The target is 2,4-dihydroxyhept-2-ene-1,7-dioic acid aldolase from the Patescibacteria group, possibly a single domain of it.

Target sequence: MIKKDFDGWNEKKKNLHGSPSKPFYHEREIWWCSLGVNIGFEQDGTGKNFDRPVVIVRGFNKDVFFAVALIGKKKIGKYYFNVGKVEEKEASAVLSQARLIDAKRLVRKIGVLDESVFSDLKKALNKALFGEK

Starting minibinder sequence: MKYKLEIEAVTEEVFENGLGKNAEDVLKYYKVKELNSKEEILEAIKEAFKEIEKVEKEIGEPLIVNVSVYHDGEMKPLIVYGKDLLENVKDFL

Structure prediction before any mutation:
């Protein structure tokens, strides 16, 4: 049985919800993000801060954006895309776990993906979400 | 020990509807500096606010400003509207 700290995340979630402000965010940016803990194999944040790097794929307004989480290793597969190094470690986007995120979850900016890498990421994400044509 | 200051400014339309676009396409002002004290941060912000006011006059509309201060890996953002920029920043730091 996979144990998750749902109660600790619930307390952090309430604190994040009550926060009075959010940072600016932009497409291609990489951020530490409070993903929390989720159900089953849904992507979690790690450690006591419940966070994980994400790449911002598409912003909708000042409040919400669509993003894809990163794992700290090079992983090959239909639903993974290697983005290169993030904080000196190989990282892969988990394409099957892309989701809507409120900017209140953003912790700190790590960097910005190169435009060519981001373009390829979007192509890979499109194939993963909607299939090859 | 070190501080990193990042200042971004966008139009109100971008803030509400286009903030998530590529930064290079929407920023009307951008500055990043590494600084050693809160006093240096305040002075850098004052300079940036004067530069932002010039941009506002040139484009004919106010800008929405995000001031982010990083210290020891923690980021502290402040979104500021227009004319009370300096007063808001004094309380922020």

Every structure and binding outcome here is a computed prediction, with no measured affinity behind it.

Trial 1. What happens when the starting binder's first strand takes the mutation E to F at position 8?

Prediction: It scores far below the starting design, which remains the current lead. E8 packs against target F24, hydrogen-bonds to H26 and forms a salt bridge with K109. The variant has no reliable pose, but a phenyl ring could supply neither polar interaction, which may explain the loss.

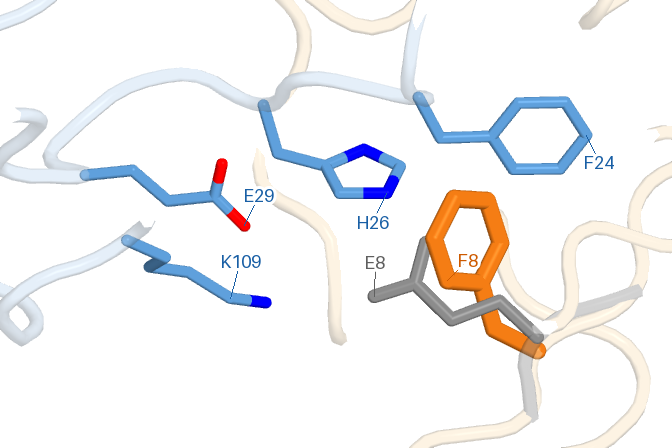
E to F at position 8, overlaid on the earlier pose near target F24, H26, E29 and K109, with the old side chain gray, the new one orange and target residues blue. Throughout, dashed lines are the polar contacts of just the one model drawn; the text counts only contacts that most of the models share.

Trial 2. How does the binder fare with E to R at position 8 and V to S at position 65?

Prediction: The pair underperforms in silico. R8 pairs with target E29 and hydrogen-bonds to the F24 backbone, but gives up the H26 bond and puts positive charge beside K109. Position 65 only grazes F24 either way, so the charge reversal is the likelier cause.

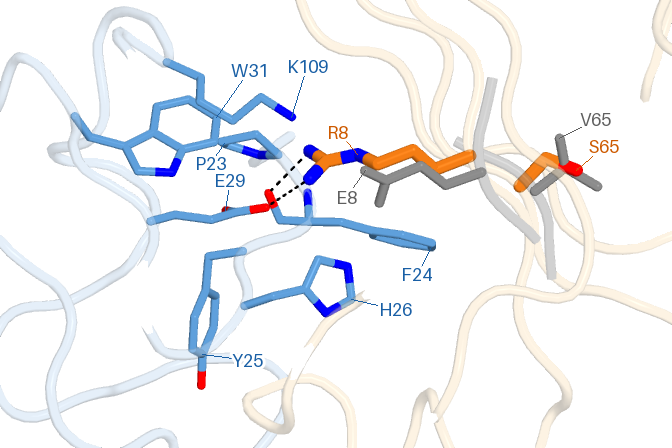
E to R at position 8 and V to S at position 65, with target F24, H26, E29 and K109.

Trial 3. What follows from N to V at position 17 and L to F at position 19?

Prediction: The variant comes out far behind, with no dependable pose. Binder N17 only brushes target F60, whereas L19, in a loop, nestles against F24, Y25 and K62. A rigid ring may fit poorly there, though the mutations are not separated.

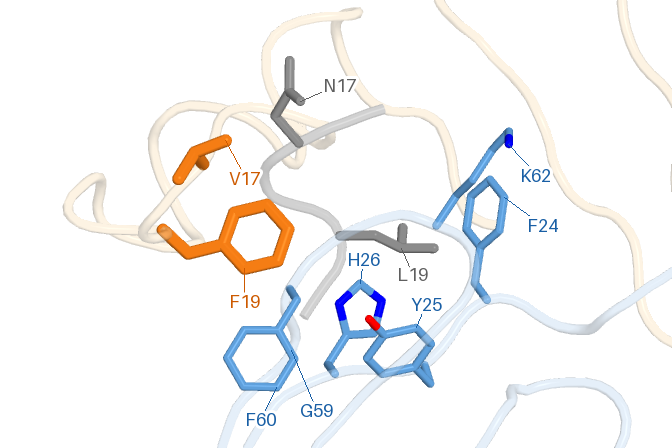
L to F at position 19 and N to V at position 17, overlaid on the earlier pose beside target F24, Y25, F60 and K62.

Trial 4. Does K to N at position 21 change anything?

Prediction: It is neutral and is not kept. This binder loop residue retains its backbone hydrogen bond to target H26 and adds one to the E27 backbone. Main-chain bonding plausibly leaves the side chain little to decide.

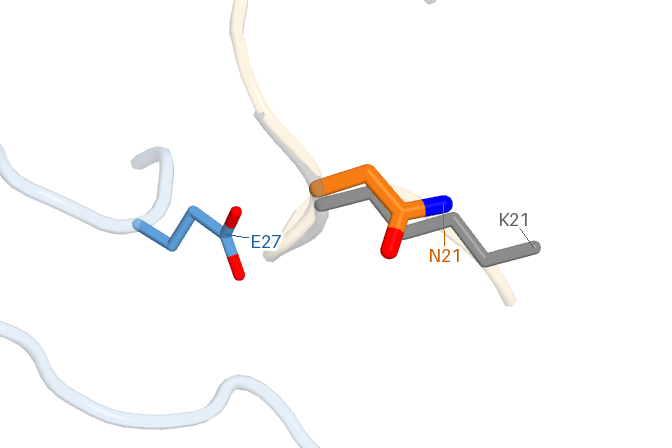
K to N at position 21, with target E27.

Trial 5. What about N to H at position 17 with L to N at position 19?

Prediction: The variant is predicted to bind worse. H17 stays marginal to target F60. Polar N19 loses leucine's packing on F24, Y25 and K62 and its backbone bond to H26, suggesting that this spot needs a nonpolar side chain.

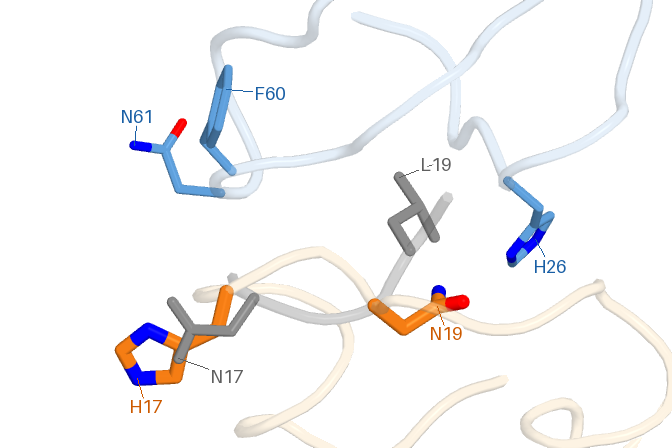
L to N at position 19 and N to H at position 17, with the old binder overlaid on the new pose near target H26, F60 and N61.

Trial 6. How do E to K at position 6 and F to I at position 15 compare with the current lead?

Prediction: They score far below it, and the pose is uncertain. Binder E6 forms a salt bridge with target K109, which lysine would be expected to repel. Isoleucine also removes the ring that the first helix lays against target F24 and K62. Either could be costly.

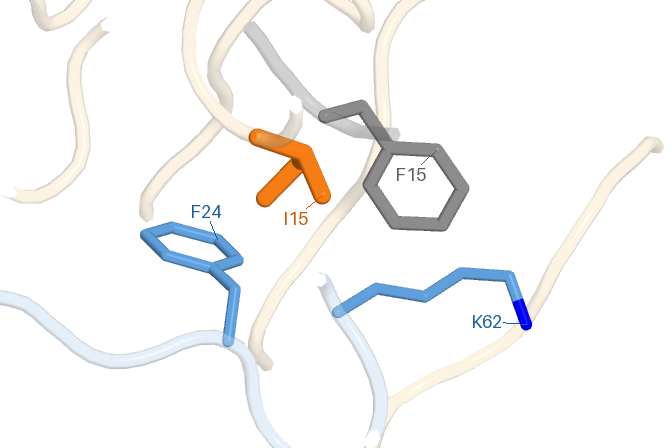
F to I at position 15, with target F24 and K62.

Trial 7. What is the effect of N to S at position 22 and M to Q at position 75?

Prediction: The ranking hardly moves, and the current lead stays. S22 loses asparagine's hydrogen bond to target R28. On the fourth strand, Q75 keeps methionine's packing on target W31 but not on P23 or R108. These contacts appear dispensable here.

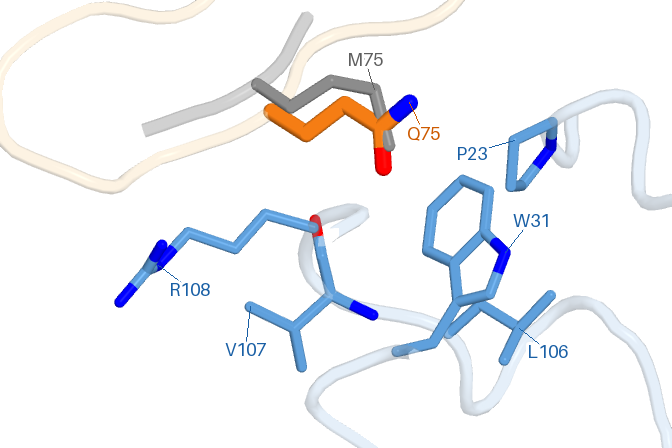
M to Q at position 75, with target P23, W31 and R108.

Trial 8. What does P to A at position 77 do?

Prediction: It scores level with the current lead and is set aside. A77, on the fourth strand, still packs on target P23 and gains a backbone hydrogen bond to S21, while binder M75 slips off target R108. The proline ring seems inessential.

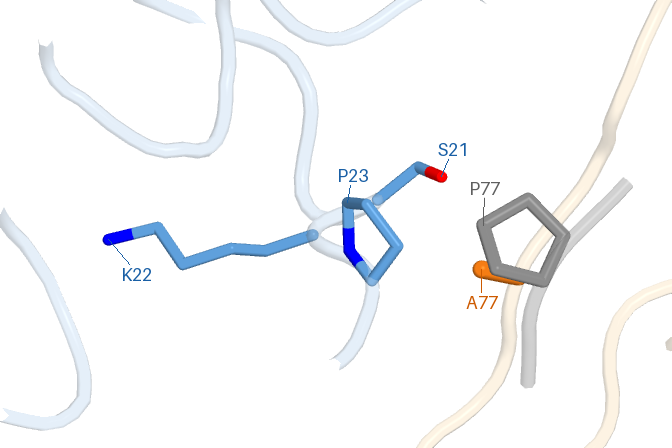
P to A at position 77, with target S21, K22 and P23.

Trial 9. Where do F to A at position 15 and P to W at position 77 leave the design?

Prediction: The combination is deleterious and yields no trustworthy pose. Alanine strips away the ring that meets target F24 and K62, while tryptophan adds bulk by P23. This trial alone cannot assign the blame.

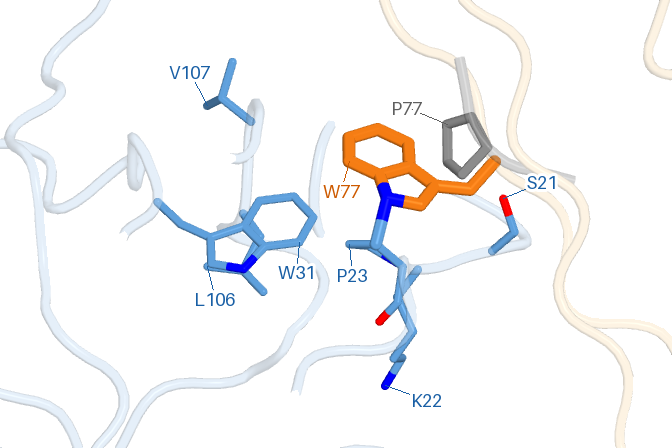
P to W at position 77, with target S21, P23 and W31.

Trial 10. What comes of E to K at position 6 with L to A at position 19?

Prediction: The variant badly underperforms in silico, and its placement is unreliable. The charge facing target K109 is reversed, and the leucine against F24, Y25 and K62 is cut to a methyl group. Both are plausible causes.

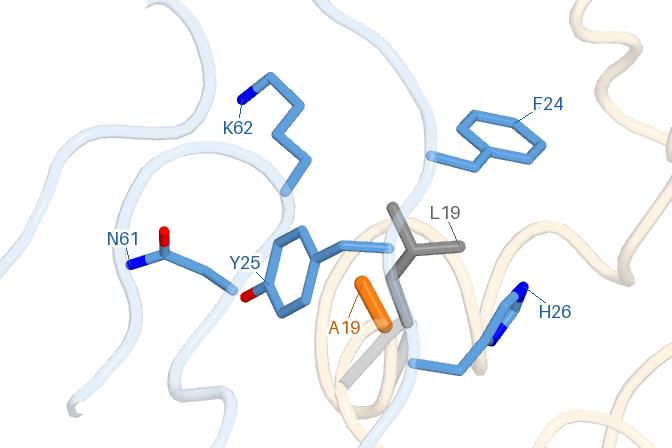
L to A at position 19, with target F24, Y25 and K62.

Trial 11. How does the binder respond to E to D at position 16 and P to V at position 77?

Prediction: The pair is neutral and is not retained. The shorter D16 only skims target K62, where glutamate packed, and V77 rests on P23 as proline did. Both positions seem to tolerate modest changes.

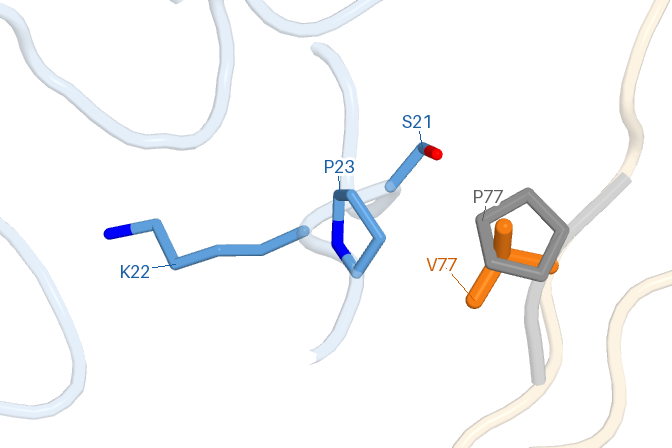
P to V at position 77, with target S21, K22 and P23.

Trial 12. What if the mutations are N to F at position 17 and E to L at position 24?

Prediction: The variant roughly ties with the current lead, which stands. F17 remains peripheral to target F60. L24 forfeits the salt bridge to target R28, and binder N22 loses its bond there too, suggesting that R28 contributes little.

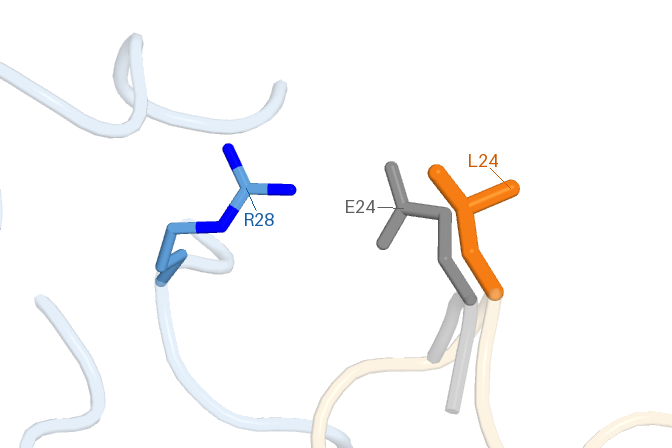
E to L at position 24, with target R28.

Trial 13. How do N to R at position 22 and G to K at position 73 perform?

Prediction: They come out ahead and become the current lead. R22 trades the hydrogen bond to target R28 for packing on E27 and a salt bridge with E115. K73 packs on target R108, which glycine scarcely reached. These loop contacts may outweigh the like charges now near R28 and R108, but neither mutation is tested alone.

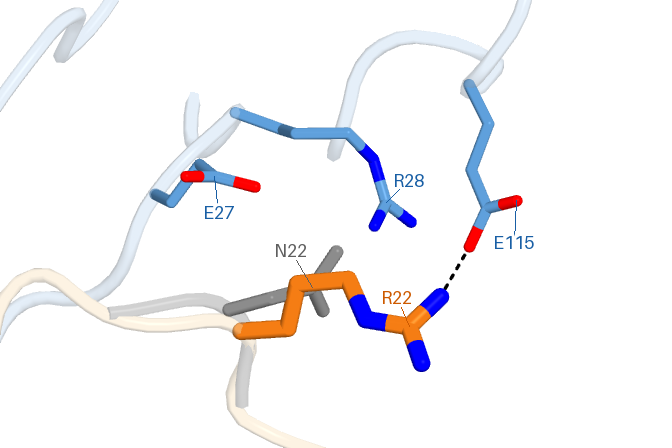
N to R at position 22, with target E27, R28 and E115.

Trial 14. What does P to W at position 77 do by itself in the new current lead?

Prediction: It is beneficial and is carried forward. W77 preserves packing on target K22 and P23, and bonds to S21 through its side chain where proline used its backbone. Binder I64 also gains packing on target F24. Since alanine and valine were neutral, the large indole with its hydrogen-bond donor may be what helps. This points to A15 as the problem in trial 9, although the background differs.

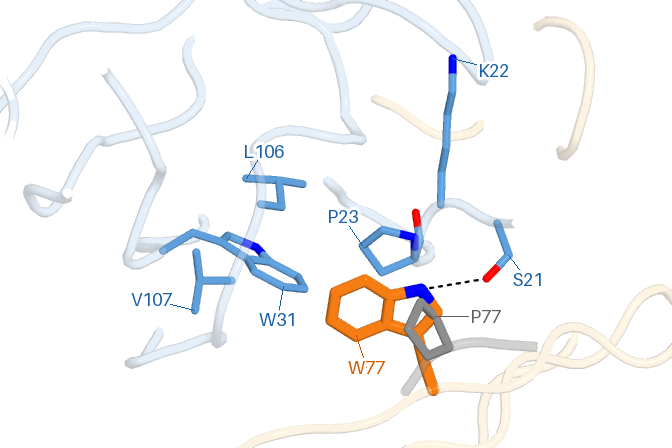
P to W at position 77, with target S21, K22 and P23.

Trial 15. What results from F to Y at position 15 and N to Q at position 66?

Prediction: The pair outperforms the current lead in silico and replaces it. Y15 keeps an aromatic ring against target F24 and K62. The longer Q66, on the third strand, retains packing on F24, reaches P23 and hydrogen-bonds to the F24 backbone. That reach may account for the gain, though tyrosine could share the credit.

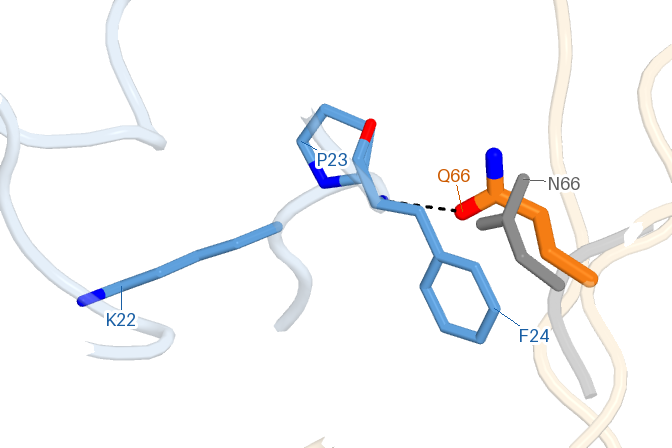
N to Q at position 66, with target K22, P23 and F24.

Trial 16. What is the outcome of G to P at position 20 and V to T at position 26?

Prediction: The variant is predicted to bind far worse and is dropped. P20 keeps the backbone bond to target E27 and adds packing on Y25, G59, F60 and N61. Binder T26 gains a hydrogen bond to target H26, while binder E8 loses its own and sits near the like charge of E29. The contacts do not readily explain so large a fall; proline may strain the loop.

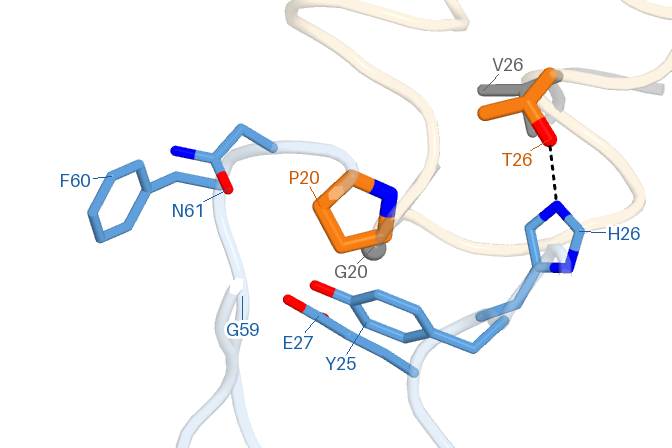
G to P at position 20 and V to T at position 26, with target Y25, H26, E27 and F60.

The best design is that of trial 15, which combines the mutations of trials 13, 14 and 15. It scores far above the start, with a confidently predicted interface.

Final sequence: MKYKLEIEAVTEEVYENGLGKRAEDVLKYYKVKELNSKEEILEAIKEAFKEIEKVEKEIGEPLIVQVSVYHDKEMKWLIVYGKDLLENVKDFL

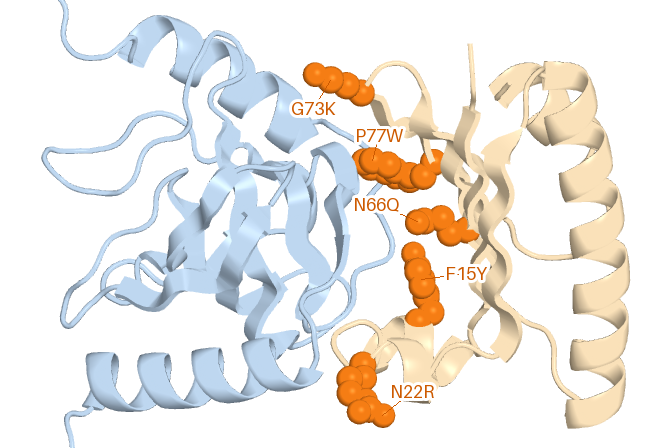
The final complex, with the target pale blue, the binder pale orange and side chains that differ from the start as orange spheres.

The predictions favor a binder that surrounds target F24, with an aromatic ring at position 15 and leucine at 19, supported by V10, I64 and I79. They favor glutamates at binder positions 6 and 8 facing target K109, with E8 also bonding to H26, and glycine at 20 in the loop whose backbone pairs with target H26 and E27. Tryptophan at 77 is favored beside target S21 and P23. On the evidence of paired mutations, so are glutamine at 66 against the F24 backbone, arginine at 22 toward E115 and lysine at 73 by R108.

Binder positions 16, 21, 24 and 75 look more forgiving. Although most were tested only in pairs, the changes the predictions advise against are losing the acids at 6 and 8, removing the ring at 15, replacing leucine at 19 with a smaller, polar or aromatic residue, and putting proline at 20.